The target is a DUF4974 domain-containing protein from an uncultured Duncaniella species.

Target sequence: MFENQPLRCIMRDLSRWYDFDYEFADSDIEEIIFLGSIPRYSDFTIAVSIIEKCSGLRISIRDGKVYIQRK

Starting minibinder sequence: SGERFRAVLLEILEDFRKEVQSIRKKGGPDAAALEAQIFKNYKNIAEVQAEHLMPEKAAKRKIANFDKLLEAVDNGVSPKTVKKMVDKMMAQN

Modelled complex:
């Protein structure tokens, strides 16, 4: 499925599917468009790695919460 | 397993084909830039899948062929022919 949508929408959908909390470091990061498709049944680690590699952002996990920031 | 990665790679290539077709049908001044970006993104997607689904050494060999597969799809090579190219790549170890 194509996911040509803002990272805000992508992370919202992922958080519901994998049941995690997340936070963007900056509001302008939320509006970055992800072009491509993440299969719904991908492992959480795979989905995060895809977003990092395609967006050039850093995604880290602290105390069970996902943080999205610029490198 | 190799069969799992083959199936995922074929899915990735077909999704890429549909996106390229959509961009070309829509056209416009941004079409070339969008096509270049989705090429890069789908290459990254295939690489992540390879790295998670096979040993590092095998993944590096397969990754070397992703540009050729994406280029074939980009150039309108049929799904049947692309499937044969994937099968050849998977057989090379």
């Amino acid at each position: 499925m194509f996911e040509n949508q803002p990272l805000r929408c992508i992370m919202r959908d992922l958080s519901r599917w994998y049941d995690f909390d997340y936070e963007f470091a900056d509001s302008d990061i939320e509006e970055i468009i992800f072009l491509g498709s993440i299969p719904r049944y991908s492992d959480f680690t795979i989905a995060v790695s895809i977003i990092e590699k395609c967006s050039g952002l850093r995604i880290s996990i602290r105390d069970g919460k996902v943080y999205i920031q610029r490198k | 397993s190799g069969e799992r990665f083959r199936a995922v790679l074929l899915e990735i290539l077909e999704d890429f084909r549909k996106e390229v077709q959509s961009i070309r049908k829509k056209g416009g001044p941004d079409a070339a830039a969008l096509e270049a970006q989705i090429f890069k993104n789908y290459k990254n997607i295939a690489e992540v899948q390879a790295e998670h689904l096979m040993p590092e050494k095998a993944a590096k060999r397969k990754i070397a062929n992703f540009d050729k597969l994406l280029e074939a799809v980009d150039n309108g090579v049929s799904p049947k022919t692309v499937k044969k190219m994937v099968d050849k790549m998977m057989a090379q170890n």

Every structure and every effect on binding described here is a computed prediction, not a measurement.

The first candidate carries A7L/I38L, and predicted affinity increases. On the binder's second helix, Leu38 rests against target Leu35 just as isoleucine did, while position 7, on the first helix, has no lasting contact before or after. Binder Glu19 also loses a hydrogen bond to target Asn4. These contacts don't explain the gain, though leucine may settle better into the helical fold. Both mutations are kept in the new running best.

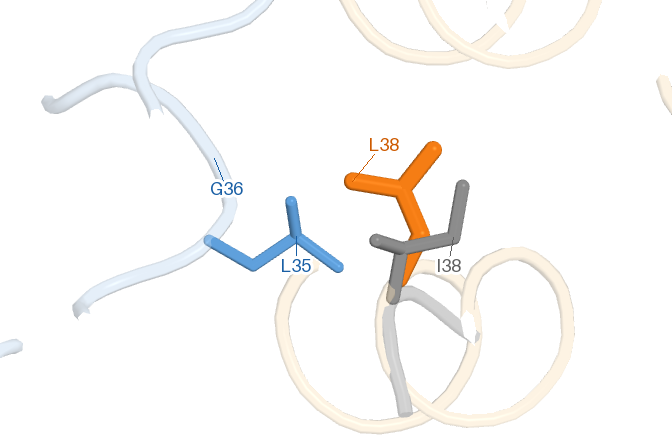
I38L beside target Leu35 and Gly36, with the old side chain in gray, the new one in orange and target residues in blue. Dashes in these pictures mark polar contacts in a single prediction; a bond that most other predictions lack is treated as absent in the text.

Adding M54L leaves predicted affinity about the same. This binder position lies in a loop, where neither methionine nor leucine steadily engages the target, so exchanging one hydrophobic side chain for another probably matters little. The mutation is not kept.

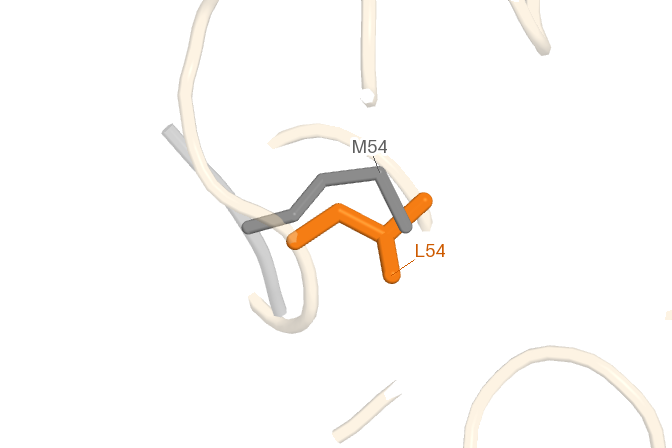
M54L, with no target residue near enough to be drawn.

With E19L/Y42N, the design is expected to be a much weaker binder. Binder Tyr42, on the second helix, lies against target Gly36 and hydrogen bonds to both the backbone and side chain of Ser37, residues the shorter asparagine hardly reaches. On the first helix, Glu19 also hydrogen bonds to target Ser37, whereas leucine only leans on Met1, Glu3 and Gly36. Stripping polar partners from this target loop is a likely cause, and both mutations are dropped.

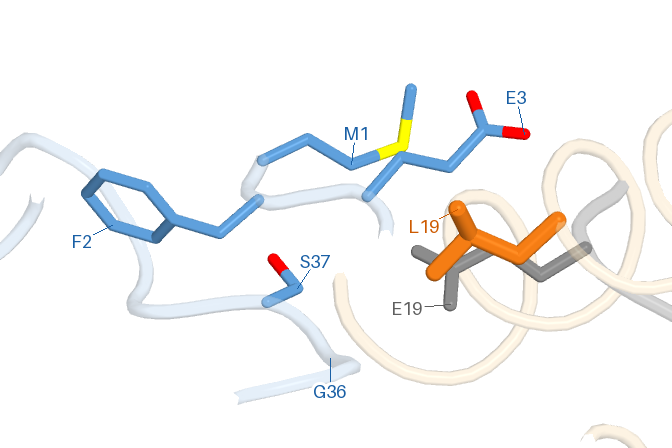
E19L among target Met1, Phe2, Glu3, Gly36 and Ser37.

Predicted affinity decreases sharply with N41I/H52M. In the running best, the second helix uses Asn41 to hydrogen bond to the backbone of target Leu35 and touch Cys54, while its His52 meets target Ile46. The candidate cannot be placed on the target with confidence, so its contacts are unknown. An isoleucine side chain cannot make that hydrogen bond, but either mutation could be responsible.

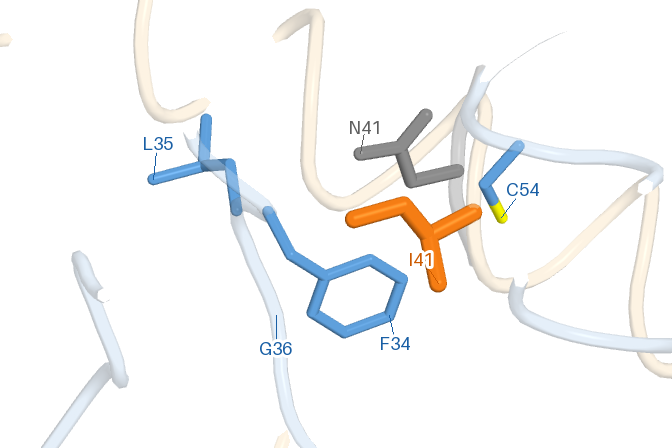
N41I overlaid on the earlier design's pose, near target Phe34, Leu35, Gly36 and Cys54.

Next comes N41M/N44W, which brings a large decrease in predicted affinity. Binder Asn44 sits a helical turn from Asn41, against target Lys53. No reliable binding arrangement emerges after the swap. Methionine lacks the amide that bonds to the target backbone, and tryptophan may be too bulky for its spot, so there are plausible objections to both. Neither is kept.

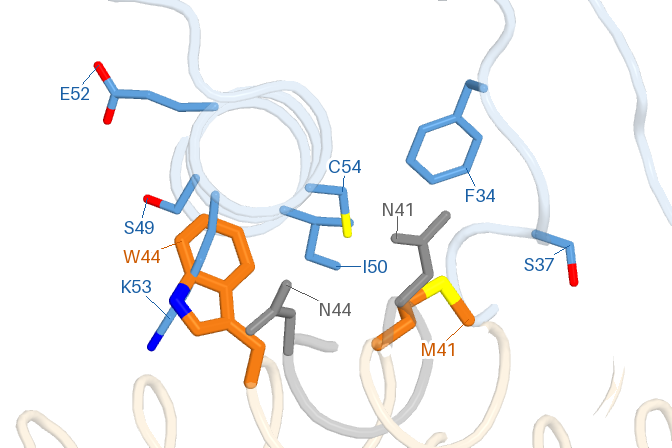
N41M/N44W overlaid on the earlier design's pose, with target residues including Phe34, Ile50, Lys53 and Cys54.

The E11M/V48T candidate is expected to bind far more weakly. Glu11, on the binder's first helix, touches target Pro39 and hydrogen bonds to the backbone of Arg40. Val48, on the second, nestles among target Ile46, Ser49 and Ile50. Threonine would bring a hydroxyl into that largely hydrophobic patch, and methionine would give up the hydrogen bond, but the new complex is too uncertain to confirm either idea. The running best stands.

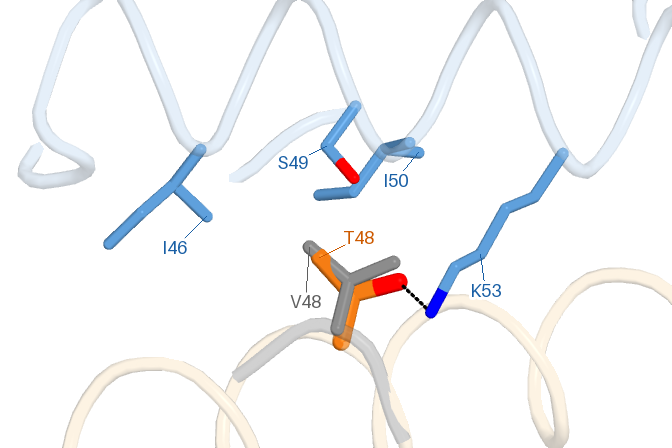
V48T with target Ile46, Ser49, Ile50 and Lys53.

With E19D alone, predicted affinity increases. Binder Glu19 contacts target Gly36 and hydrogen bonds to Ser37, while aspartate, one carbon shorter with the same charge, only grazes them. Binder Tyr42 also loses its bond to the Ser37 side chain. Lost contacts are no obvious explanation for a gain, although a shorter side chain may let the target loop settle more comfortably. E19D joins the running best.

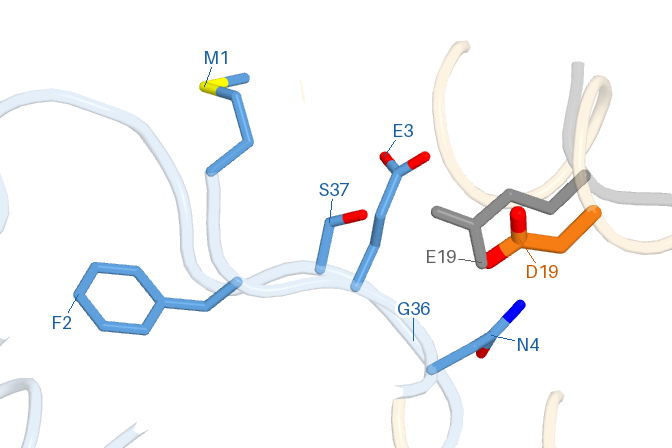
E19D near target Met1 through Asn4, Gly36 and Ser37.

Introducing I45M/L53K gives what is expected to be a stronger binder. Both positions are on the second helix. Ile45 touches target Pro39 and Ile50, whereas methionine keeps Ile50 and trades Pro39 for Phe34, Gly36 and Ser37. Its flexible, unbranched chain seems well suited to the space between the target's loop and helix. Binder position 53 goes from no stable contact to brushing target Ile46. The contacts point toward Met45, but the mutations are not tested separately, and both are carried forward.

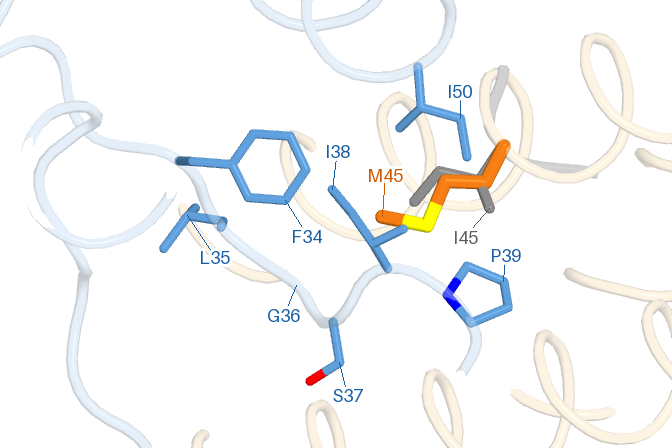
I45M beside target Phe34 through Pro39 and Ile50.

For E11Q/N41Q, predicted affinity decreases steeply. Binder residue 11 leaves target Pro39 and the Arg40 backbone to lie against Tyr41. Binder Gln41 still touches target Leu35 and Cys54, but lacks the backbone hydrogen bond that asparagine makes. Glutamine offers the same amide on a longer arm, so that bond may depend on exact reach. With hydrogen bonds lost at both sites, this candidate alone cannot say which matters more, and it is set aside.

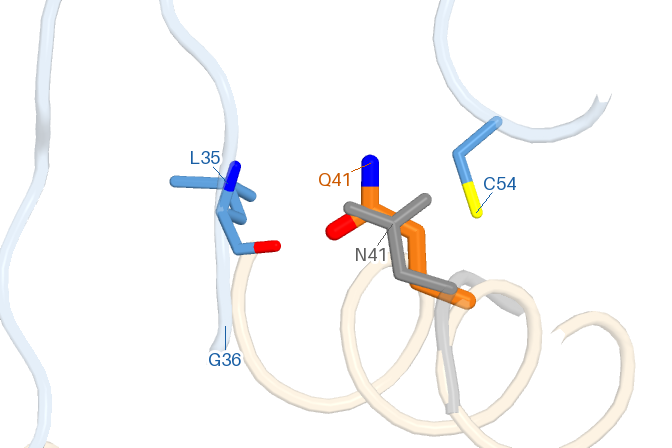
N41Q with target Leu35, Gly36 and Cys54.

Placing tyrosine at the same positions, E11Y/N41Y, yields a much weaker predicted binder. Glu11 and Asn41 both bond to the target's backbone in the running best, and large aromatic rings are unlikely to reproduce that geometry. The modelled placement is too doubtful to read new contacts from, and neither mutation is retained.

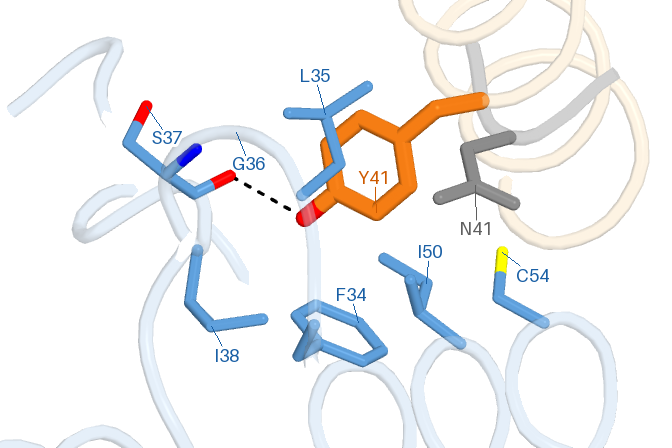
N41Y near target Phe34 through Ile38, Ile50 and Cys54.

D19V/N44E decreases predicted affinity by a wide margin. In the running best, binder Asp19 now rests on target Phe2, and binder Asn44 lies against target Lys53 and Cys54. Glutamate might look like a natural partner for that lysine, but the candidate finds no dependable position on the target. Extra length at 44 or a branched hydrophobic residue at 19 could be at fault, and both are discarded.

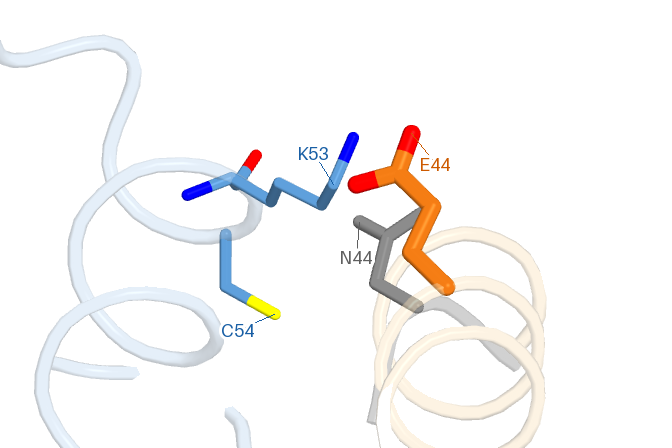
N44E beside target Lys53 and Cys54.

The S22M/N44D candidate is expected to bind about as well as the running best. Ser22, on the binder's first helix, only skims target Met1 and Phe2, and methionine makes no consistent contact there. Binder Asp44 stays against target Lys53 but loses Cys54. Position 44 thus appears to tolerate a negative charge on a side chain of asparagine's size. With no clear gain, the pair is left out.

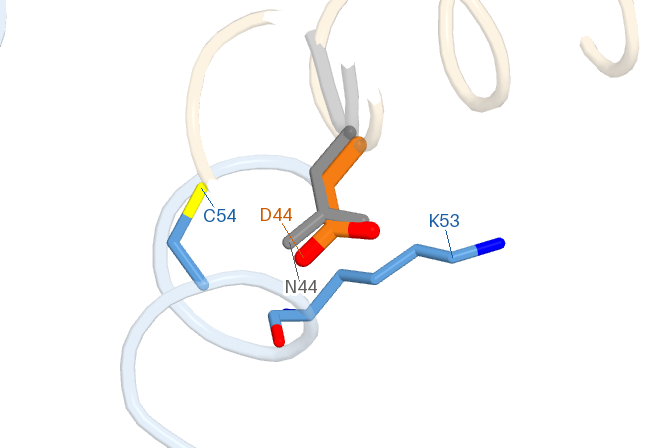
N44D beside target Lys53 and Cys54.

With M45I/V48M, there is a large decrease in predicted affinity. Back as isoleucine, binder residue 45 loses target Phe34 and Ser37 and picks up Pro39 and Cys54. Binder Met48 keeps target Ser49 and Ile50 but misses Ile46 and Lys53, which valine reaches. Binder Tyr42 also loses its hydrogen bond to the target Ser37 backbone, and binder Glu47 its salt bridge to target Lys53. Reshaping these central side chains may shift the whole helix, so hydrophobicity alone seems insufficient. Met45 and Val48 stay.

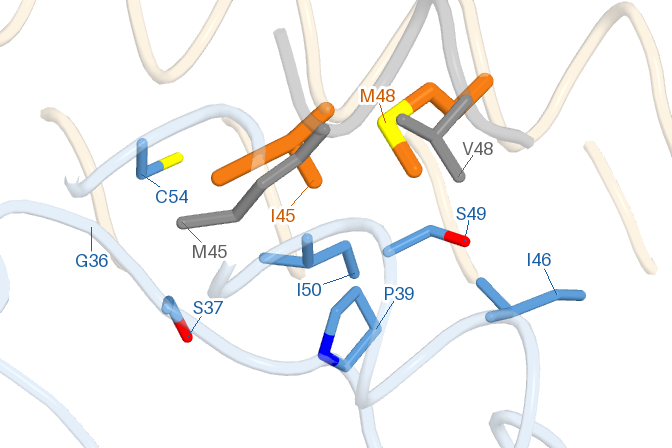
M45I/V48M with target residues including Gly36, Pro39, Ile46, Ser49 and Ile50.

A candidate bearing D19R/K26I is expected to be a far weaker binder. On the first helix, Arg19 replaces aspartate's contact with target Phe2 with hydrogen bonds to the Phe2 and Gly36 backbones, and also touches Glu3. Binder position 26 loses a faint contact with target Met1. Further along the helix, binder Val8 and Glu11 both leave target Pro39, and the bond to the Arg40 backbone disappears. The long arginine may win its new bonds by displacing the helix. The running best is unchanged.

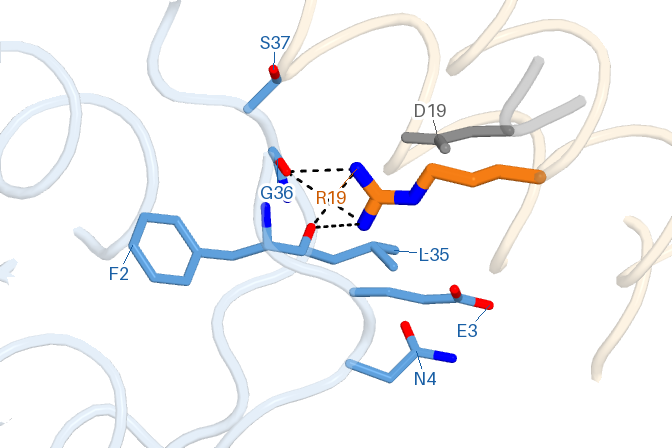
D19R among target Phe2 through Asn4 and Leu35 through Ser37.

Predicted affinity holds roughly steady with D15N/F39Y. Binder residue 15, on the first helix, makes only glancing contact with target Ser37 as either aspartate or asparagine. Residue 39, on the second, has no persistent contact with either ring. These conservative mutations at the margins seem to offer the target nothing new, and they are not adopted.

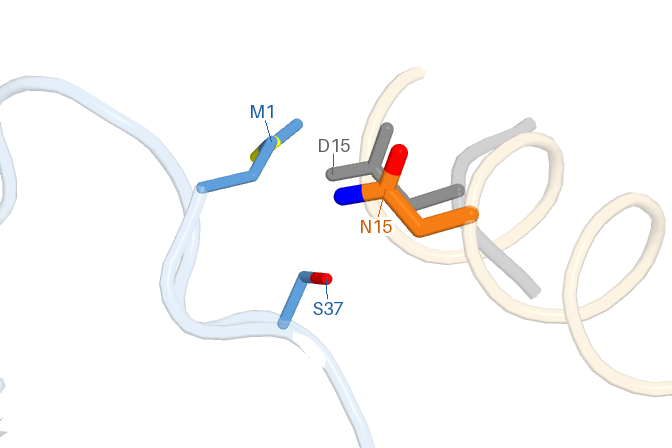
D15N near target Met1 and Ser37.

E11Q/E47D makes little difference to predicted affinity. Binder Gln11 gives up glutamate's contacts with target Pro39 and the Arg40 backbone. On the second helix, shortening Glu47 reduces its salt bridge with target Lys53 to a passing touch. Both interactions therefore look dispensable, which suggests that N41Q was the more damaging half of E11Q/N41Q. The running best keeps both glutamates.

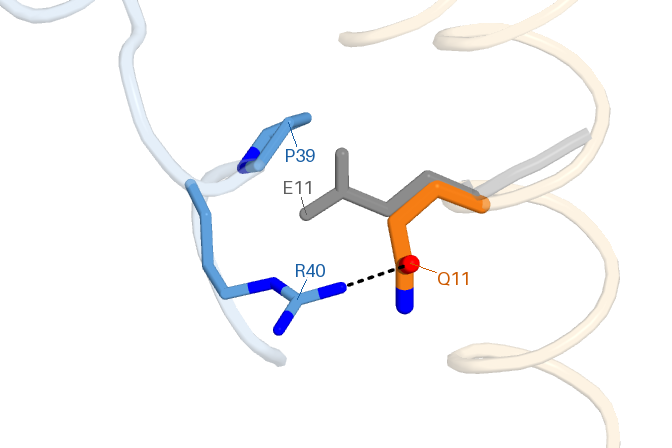
E11Q beside target Pro39 and Arg40.

With the single mutation Y42S, predicted affinity decreases greatly. Binder Tyr42 covers target Gly36 and hydrogen bonds to the Ser37 backbone, while serine makes no sustained contact. Neighbors suffer too: binder Asn44 loses target Cys54, Met45 loses target Gly36, and Glu51 loses its salt bridge to target Lys53. A hydroxyl alone is apparently not enough without the ring that supplies reach and a flat surface to lay over glycine. Tyrosine stays.

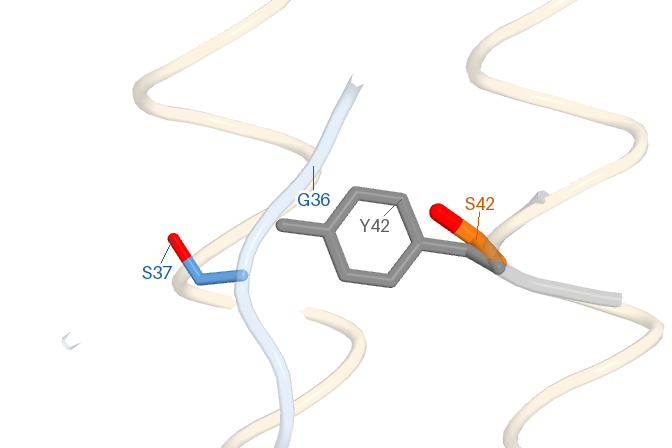
Y42S with target Gly36 and Ser37.

The best design overall combines A7L/E19D/I38L/I45M/L53K. It has a confidently predicted interface and is expected to be a much stronger binder than the starting design.

Final sequence: SGERFRLVLLEILEDFRKDVQSIRKKGGPDAAALEAQLFKNYKNMAEVQAEHKMPEKAAKRKIANFDKLLEAVDNGVSPKTVKKMVDKMMAQN

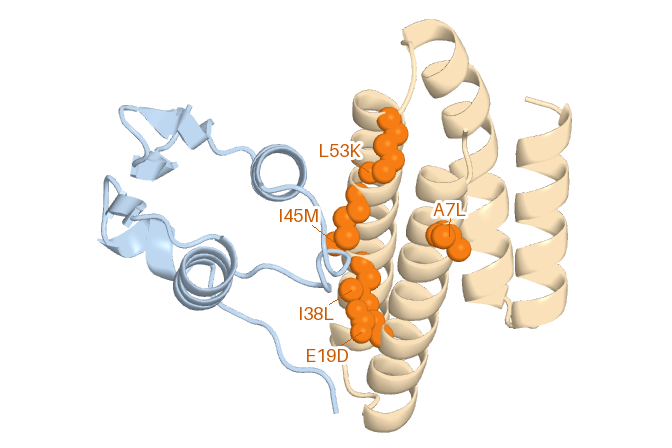
The whole final complex, with the target in pale blue, the binder in pale orange and side chains that differ from the start as orange spheres.

For this target, the predictions favor a binder helix that grips the backbone of the loop around Leu35 to Ser37 while covering the helical surface from Ile46 to Cys54. The clearest preference is for tyrosine at binder position 42, with its long reach and hydrogen bond. Asparagine at 41 also looks important: every candidate replacing it has far lower predicted affinity, though each carries a second mutation. In the hydrophobic center, the favored combination is a flexible methionine at 45 and a compact valine at 48. Flanking these, binder Leu38 meets target Leu35, and binder His52 meets target Ile46.

Around that center, the predictions favor a short aspartate at binder position 19 and accept asparagine or aspartate at 44. Binder Glu47 and Glu51 complement target Lys53, although Glu47, like Glu11, appears replaceable. They argue against shrinking Tyr42, and, from paired mutations only, against larger side chains at 41 or 44, a polar or longer one at 48, and a hydrophobic residue or arginine at 19.